Edits to a nanobody modelled against a DinB-like protein

The target was a DinB-like domain-containing protein from Brevibacillus.

Target sequence: MNIHAVRTELIDKVDGLSDTELNQRAMEGVWTIGQVLEHLYLTEKAVAYHVRKALSNEDVQIEPKSISLILDRSNKVQAPAPYEPTDEPKHLQDLLLKLESTRTSLLAACEGAESSQLAKKGFTHPAFGLLDINQWIEFVGLHEQRHLEQIKEIKAHLSV

Starting nanobody, numbered sequentially rather than by an antibody scheme: QVQLVETGGGLVQAGGSLRLSCAASGRTFSILSMAWFRQAPGTEREFVALITLDGGTEYADSVKGRFVISRDNDKNMAYLQMNSLKSEDTAIYYCGAITNYLYFSLDIEDSISYWGQGTQVTVSS

In silico complex, binder last:
């Protein structure tokens, strides 16, 4: 999943939303669009941090594996507290700056490294096992794509 | 909801072997990662072994080469084969399940969504 293509569509889908629309709850127990964006920020921030740390580790042998299960929205999972968005009102421009800042940090950590060098570094996902840095970037793209579909559903429900 | 029940604990002499079993119910087992933790009296609960969705395994350094984690998706079971047991392996052993693949933590304990009640393993010298 190309993280740039997903981000471009994400911005297209949220651009022009008012803060009122951003914070409108479609139904009880469902995140607002603002909360989904905050969750994306919190998740990518964590990935960027651990990617930067993993790049200073010794090279390891990492087997390729599929992580496409992330796109399967038929399995409901709950975000744990570190990734759970707050109930405070969100502001679109603040969220977009945060998302850009974490994306910049992620890409800067990988600056100057070839894909083959990134394939030798990694850290463990507790469900998928050991993933290399290229796969962690793929994780970011797939995770964002999953939540982009959630945003589209919220927009359809809210007629925005 | 996932319910986990451990069995197979007991008293064993040092050098002996024991196999722990963890029966899981309430969700499709094939999408669970499974882990074993242990806690000795007066200590923090510590990681023992993990088996991920792809069948990959990870072990604490203290048990590498002696313990083997495995799974049987047809029977909804995870296992911990414990060989060459030492007195320092005495602890309550807990099975844990990881259901959330959308987030991660380097501390595997933080990723555990459901815990079993534990089973006592006592290794006598």
């Amino acid at each position: 999943m190309n993280i740039h293509a997903v981000r471009t569509e994400l911005i297209d889908k949220v651009d022009g939303l008012s803060d009122t629309e951003l914070n409108q709850r479609a139904m009880e127990g469902v995140w607002t669009i603002g909360q989904v964006l905050e969750h994306l920020y919190l998740t990518e921030k964590a990935v960027a941090y651990h990617v930067r740390k993993a790049l200073s580790n010794e090279d390891v042998q990492i087997e390729p594996k599929s992580i496409s299960l992330i796109l399967d929205r038929s399995n409901k999972v709950q975000a744990p507290a570190p990734y759970e968005p707050t109930d405070e009102p969100k502001h679109l421009q603040d969220l977009l700056l945060k998302l850009e800042s974490t994306r910049t940090s992620l890409l800067a950590a990988c600056e100057g490294a070839e894909s083959s060098q990134l394939a030798k570094k990694g850290f463990t996902h507790p469900a998928f096992g050991l993933l290399d840095i290229n796969q962690w970037i793929e994780f970011v793209g797939l995770h964002e794509q999953r939540h982009l579909e959630q945003i589209k559903e919220i927009k359809a429900h809210l007629s925005v | 909801q996932v319910q986990l029940v451990e069995t197979g604990g007991g008293l064993v002499q040092a050098g002996g072997s024991l196999r722990l079993s963890c029966a899981a119910s309430g969700r499709t087992f094939s999408i669970l990662s499974m882990a074993w933790f242990r806690q000795a009296p007066g200590t923090e609960r510590e990681f023992v072994a993990l088996i991920t969705l792809d069948g990959g395994t990870e072990y604490a350094d203290s048990v590498k080469g002696r313990f083997v984690i495995s799974r049987d998706n047809d029977k909804n079971m995870a296992y911990l084969q414990m060989n060459s047991l030492k007195s320092e392996d005495t602890a309550i052993y807990y099975c844990g399940a990881i259901t959330n693949y959308l987030y991660f933590s380097l501390d595997i304990e933080d990723s555990i969504s459901y815990w079993g009640q534990g089973t006592q393993v006592t290794v006598s010298s």

All structures and outcomes below were computed, and none was tested experimentally.

The first variant changed the nanobody from E to H at position 58, Y to W at position 101 and F to R at position 104. What these edits produced was far weaker predicted binding than that of the starting design, which remained the current lead. In that design, E58 in CDR2 hydrogen-bonded to target T124. In CDR3, Y101 lay against target L69, I70, N75 and F128, and F104 occupied a largely hydrophobic site including target A46, V47, F123 and W136. The variant could not be placed reliably on the target. Burying a charged arginine at 104 was a plausible cause, but the edits were not separated.

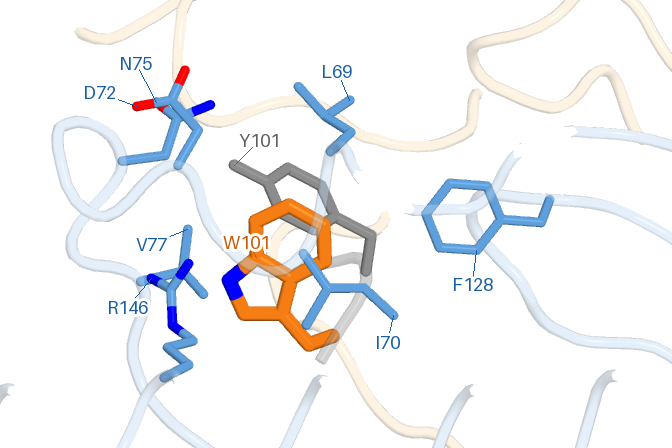
Y to W at position 101 near target L69, I70, N75 and F128, with the old side chain gray, the new one orange and target residues blue. The close-ups each come from a single predicted structure, whose polar contacts are dashed; some don't hold up in repeat predictions, and the text doesn't count them.

The next variant combined I to L at position 31, T to D at position 52 and F to Y at position 104. The predicted outcome was a greatly destabilized complex, and the edits were discarded. I31 in CDR1 had only grazed target N75, while T52 in CDR2 had rested on target A127 and G129. Again, no trustworthy pose emerged. A carboxylate at 52 or a hydroxyl at 104 could have been costly to bury without a polar partner.

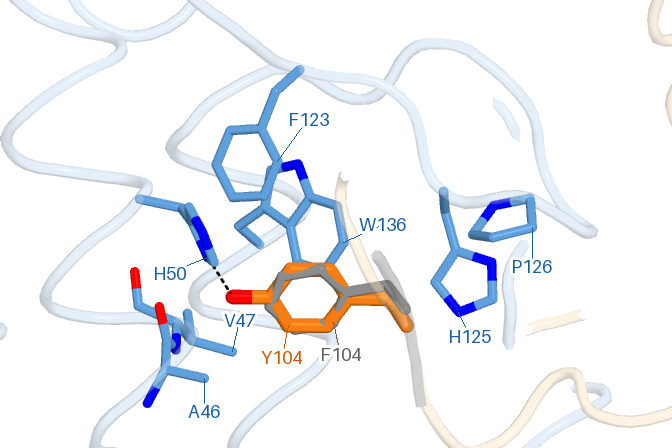
F to Y at position 104, with target A46, V47, H50, F123 and W136.

With F to V at position 104 and L to F at position 106, predicted binding roughly paralleled that of the current lead, which was retained. V104 gave up several of the ring's contacts, including target H50, F123 and H125, but kept V47 and W136 and reached F139. F106, also in CDR3, kept the leucine's contact with target H50 and added F123. The larger residue may have compensated for the smaller, and an aromatic ring at 104 appeared dispensable.

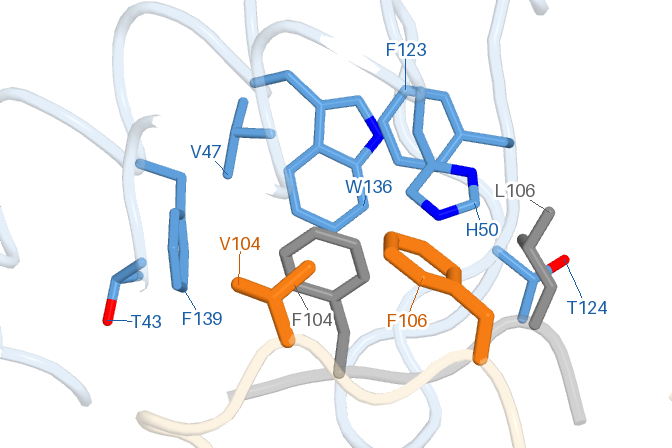
F to V at position 104 and L to F at position 106, with target V47, H50, F123, W136 and F139.

Under I to L at position 98 and N to D at position 100, both in CDR3, predicted binding was worse, and neither edit was kept. L98 added target A127 to the existing contact with P126. N100 had lain against target V77 and hydrogen-bonded to the backbone of Q78, whereas D100 only brushed V77. Aspartate lacks the amide hydrogen-bond donor of asparagine, and here its charge found no partner. Nanobody S33 and L53 also lost contacts with target A127, so the penalty may have had several sources.

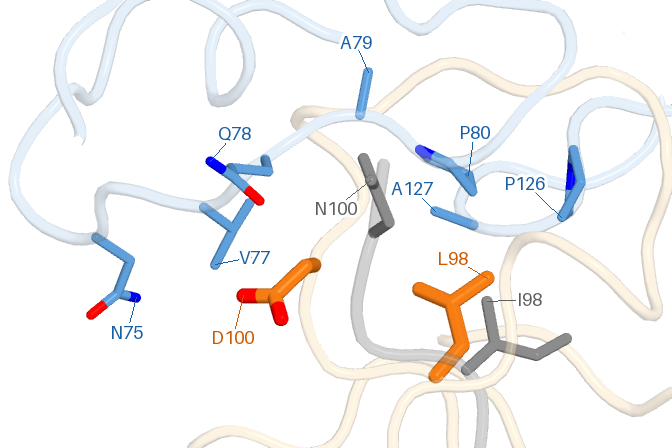
I to L at position 98 and N to D at position 100, with target V77, Q78, P126 and A127.

What T to V at position 52, L to V at position 102 and S to G at position 105 produced was essentially unaltered predicted binding, so the current lead stood. V52 added target F128 to the threonine's contacts. In CDR3, the shorter V102 stayed against target V77 and R146 but no longer reached I70 or H143, and position 105 merely skimmed target P126 with either residue. Small gains and losses may have cancelled, or the leucine at 102 may have contributed little.

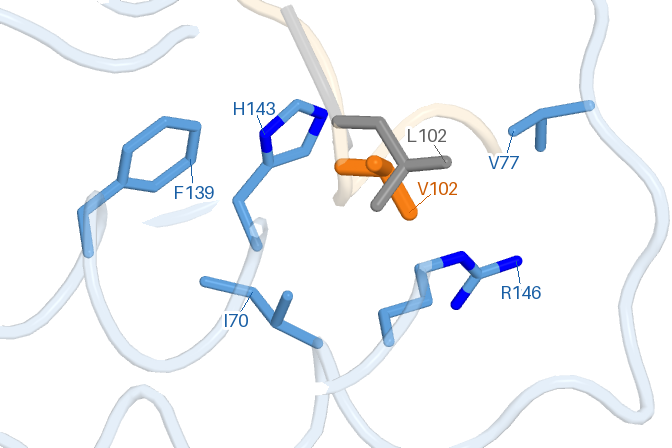
L to V at position 102, with target I70, V77, H143 and R146.

Another variant paired L to D at position 102 with F to V at position 104. Its computed outcome was a more stable complex, and it became the current lead. Where L102 had offered only nonpolar contact, D102 hydrogen-bonded to target H39, H143 and H147 and formed a salt bridge with R146. Such a cluster of hydrogen-bond donors and positive charge suits a carboxylate. V104 sat against target A46, V47, W136 and F139. Because valine at 104 had appeared earlier in a neutral variant, the aspartate was the likelier source of the gain, although it was not tested alone.

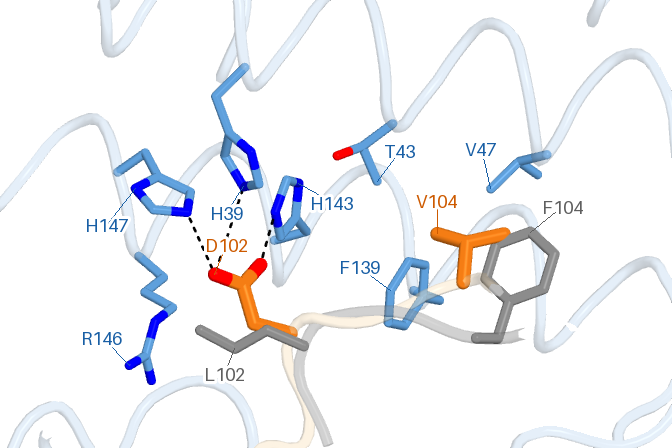
L to D at position 102 and F to V at position 104, with target H39, V47, F139, H143, R146 and H147.

The variant carrying L to T at position 50 and D to Y at position 102 greatly underperformed the current lead in predicted binding and was dropped. It had no dependable pose from which to read contacts. L50 in CDR2 had made only marginal contact with target P126, whereas D102 had engaged the histidine cluster and R146. A bulky, neutral ring at 102 was therefore the more obvious suspect, though an effect of T50 on the nanobody itself could not be excluded.

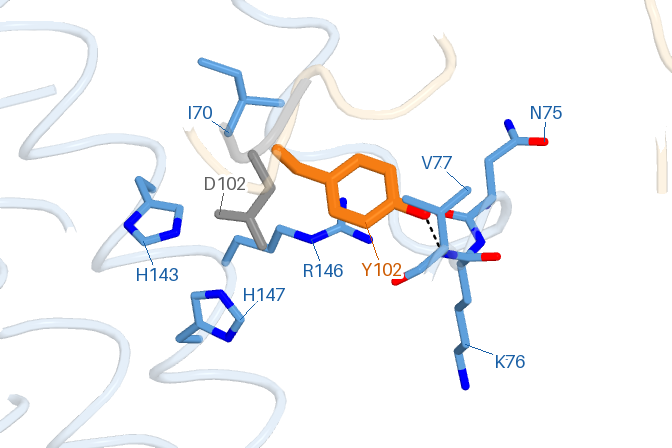
D to Y at position 102, with target I70, V77, H143, R146 and H147.

Under I to V at position 98 and Y to V at position 103, predicted binding was better, and both edits entered the current lead. V98 touched target A127 as well as P126. V103 preserved the tyrosine's contact with target P80 and its backbone hydrogen bond to H125, while adding packing against H125 and P126. Nanobody N100 also recovered the hydrogen bond to target Q78 that it had lost when D102 and V104 were introduced. The compact side chains may have let CDR3 settle closer to the target loop containing P126.

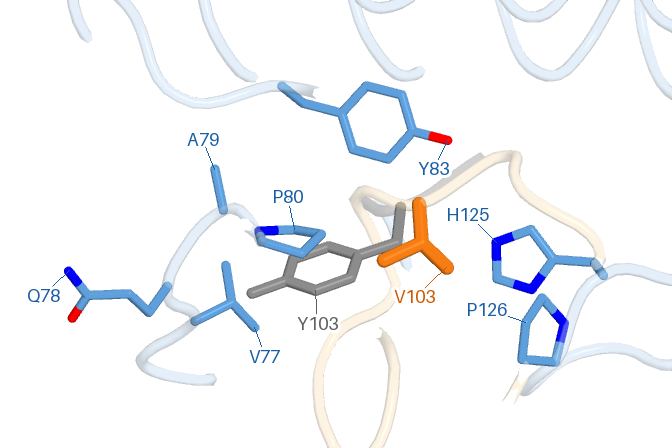
Y to V at position 103, with target P80, Y83, H125 and P126.

What D to G at position 54 and V to F at position 104 produced was much weaker predicted binding, and both were rejected. D54 in CDR2 had formed a salt bridge with target K65, while glycine made no persistent contact. V104 had been surrounded by target A46, V47, Y83, W136 and F139, of which F104 retained only A46. Nanobody S105 also lost a backbone hydrogen bond to target Y83. The ring had fitted in the starting design, so its poor seating here probably reflected the altered loop around it.

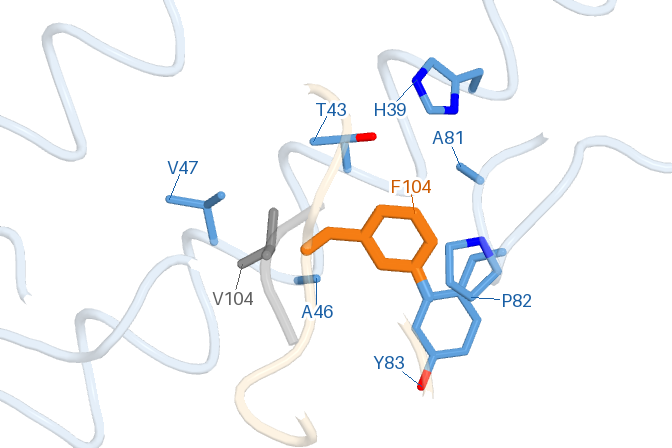
V to F at position 104, with target T43, A46, V47 and Y83.

Within CDR3, a further variant changed N to D at position 100, L to F at position 106 and I to Y at position 112. The predicted outcome was a stabilized complex, making this the current lead. D100 traded the asparagine's contacts with target V77 and Q78 for a salt bridge with R146, a partner it had lacked in its earlier appearance. L106 had lain on target F123 and T124, but F106 settled against K45, A46, Y49 and Y83, with a backbone hydrogen bond to H50. Y112 reached target P126, which isoleucine had not steadily touched. These gains apparently outweighed lost contacts between CDR2 and target A127 and G129, but none could be credited individually.

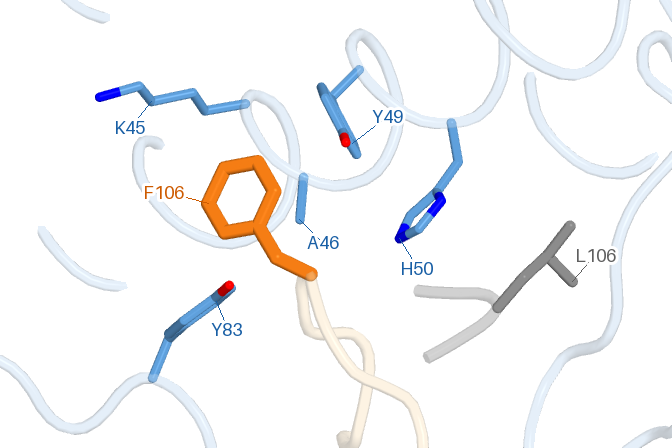
L to F at position 106, with the old binder laid onto the new pose beside target K45, A46, Y49, H50 and Y83.

With F to S at position 29, D to L at position 102 and V to F at position 104, modelled binding fell far short of the current lead, and nothing was carried forward. S29 in CDR1 lost the phenylalanine's contact with target V77. L102 touched target H143 and R146 but could not reproduce the hydrogen bonds to the histidines, and the salt bridge from nanobody D100 disappeared too. F104 packed more extensively than valine had, adding target A46, V47 and H125. Extra nonpolar contact apparently could not make up for the lost polar network.

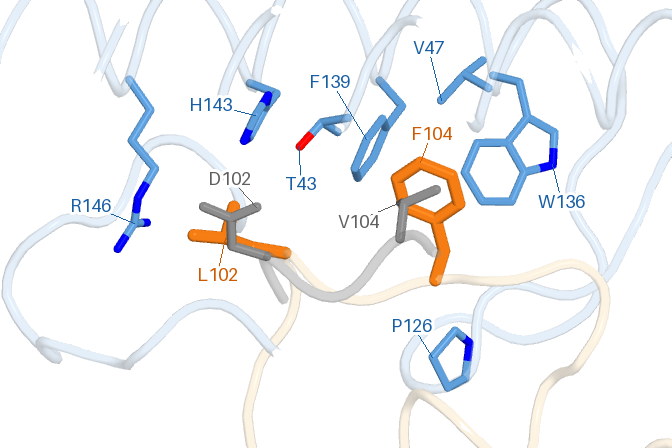
D to L at position 102 and V to F at position 104, with target T43, V47, W136, F139, H143 and R146.

Under E to Y at position 58 and S to V at position 111, predicted binding was far worse, leaving the current lead in place. Y58 kept the glutamate's contacts with target T124 and L130, including the hydrogen bond to the L130 backbone, and added G129. V111 in CDR3 rested on target P126, as serine had. Nanobody L32 lost target A127, but CDR2 regained contacts there. The contacts did not explain so large a decline.

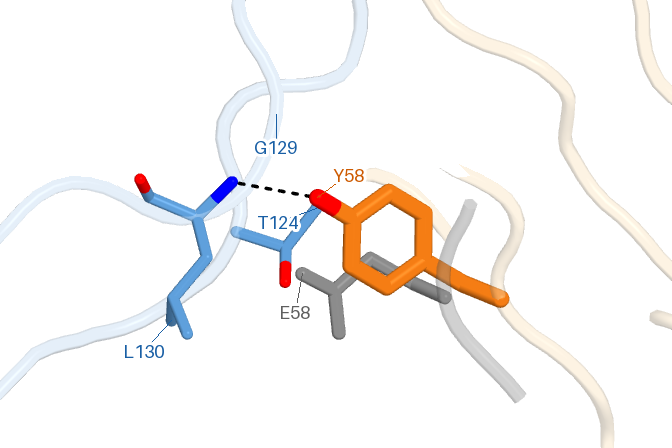
E to Y at position 58, with target T124, G129 and L130.

What E to I at position 58, V to L at position 98 and V to Y at position 103 produced was far weaker computed binding, and the variant was set aside. I58 kept target T124 but lost L130, having no side-chain group able to hydrogen-bond to its backbone. L98 pressed more firmly on target P126 than valine had. Y103 left P126 and lay instead against target H39, A79 and Y83. The result was consistent with a preference for small residues at 98 and 103, although the lost hydrogen bond could also have contributed.

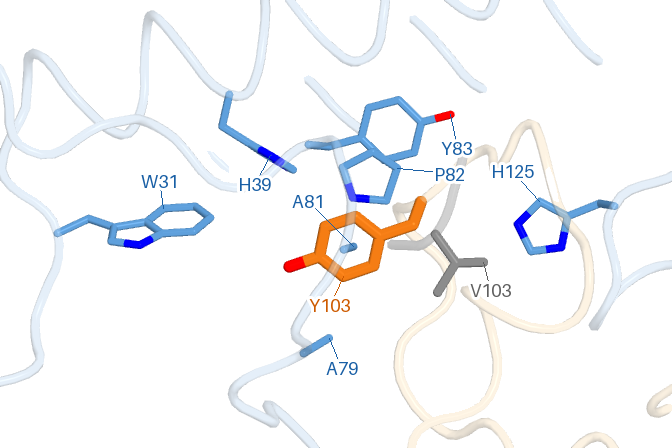
V to Y at position 103, with target H39, A79, P82 and Y83.

In CDR1, F to S at position 29 was combined with S to L at position 30. The modelled outcome was a more stable complex, and the pair joined the current lead. Neither new residue made lasting contact with the target, and the contact of F29 with target V77 was lost. Nanobody D102, however, regained its salt bridge with target R146, which had lapsed in the preceding lead. Any benefit was presumably indirect. The result also suggested that S29 had not been the main liability when it accompanied L102 and F104.

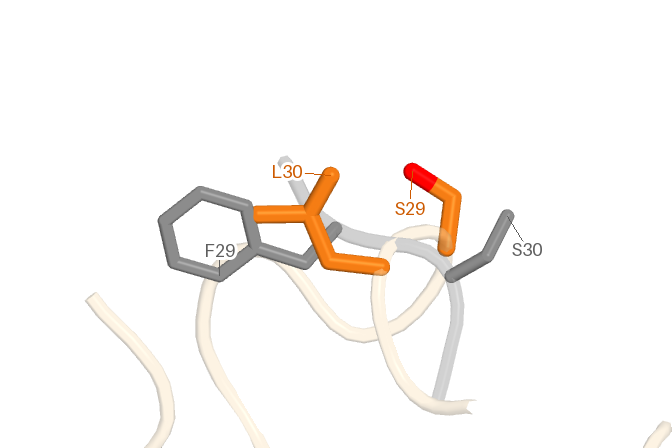
F to S at position 29 and S to L at position 30, with the old binder laid onto the new pose and no target residue near enough to draw.

The variant with Y to H at position 101 and D to E at position 102 greatly underperformed the current lead in predicted binding and was not adopted. H101 retained target L69, F128 and the backbone hydrogen bond to H125, but the smaller, more polar ring lost I70 and A127. E102 reproduced the aspartate's interactions with the target histidines and R146. The pose shifted, however, and nanobody D100 lost its salt bridge while E58 lost target L130. Accommodating the longer glutamate may have displaced the nanobody, or histidine may have anchored it less well.

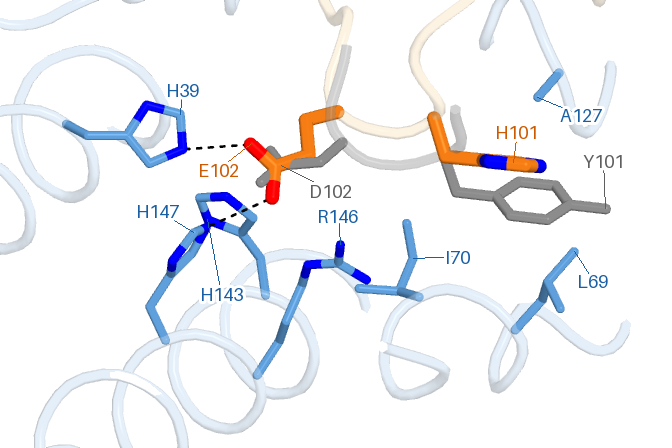
Y to H at position 101 and D to E at position 102, with target H39, L69, I70, H143, R146 and H147.

The best design overall was the lead obtained after the edits at positions 29 and 30. It carried S29, L30, V98, D100, D102, V103, V104, F106 and Y112, had a confidently modelled interface, and was predicted to bind far better than the starting nanobody.

Final sequence: QVQLVETGGGLVQAGGSLRLSCAASGRTSLILSMAWFRQAPGTEREFVALITLDGGTEYADSVKGRFVISRDNDKNMAYLQMNSLKSEDTAIYYCGAVTDYDVVSFDIEDSYSYWGQGTQVTVSS

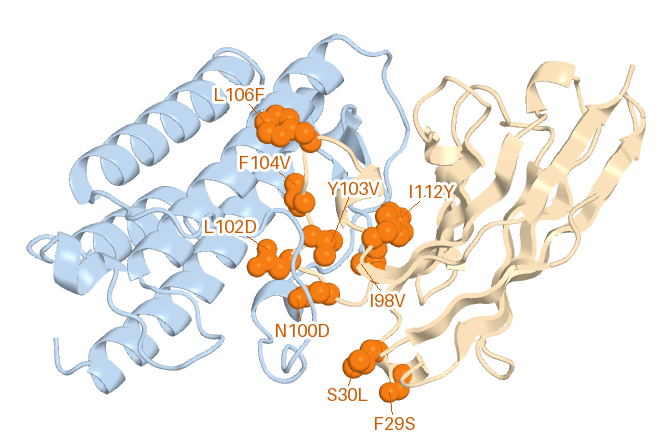
The whole final complex, with the target pale blue, the nanobody pale orange and side chains that differ from the start shown as orange spheres.

Taken together, the predictions favored an interface carried mainly by CDR3. At its center was aspartate at nanobody position 102, facing target H39, H143, H147 and R146, with a second aspartate at 100 useful where it could reach R146. Around these, the predictions favored tyrosine at 101 against target L69, I70 and F128, valine at 103 between target P82 and P126, valine at 104 against target W136 and F139, and phenylalanine at 106 on target K45, A46, Y49 and Y83. Tyrosine at 112 added cover for target P126, valine was preferred at 98, and glutamate at 58 hydrogen-bonded to the target L130 backbone.

The predictions disfavored variants that replaced E58, Y101 or D102, even conservatively, as well as those with leucine at 98 or with arginine or tyrosine at 104. Once the aspartate at 102 was in place, restoring large rings at 103 or 104 also accompanied large losses. Since every variant combined edits, these preferences were inferences, but they pointed to a well-seated short carboxylate flanked by closely fitting hydrophobic side chains.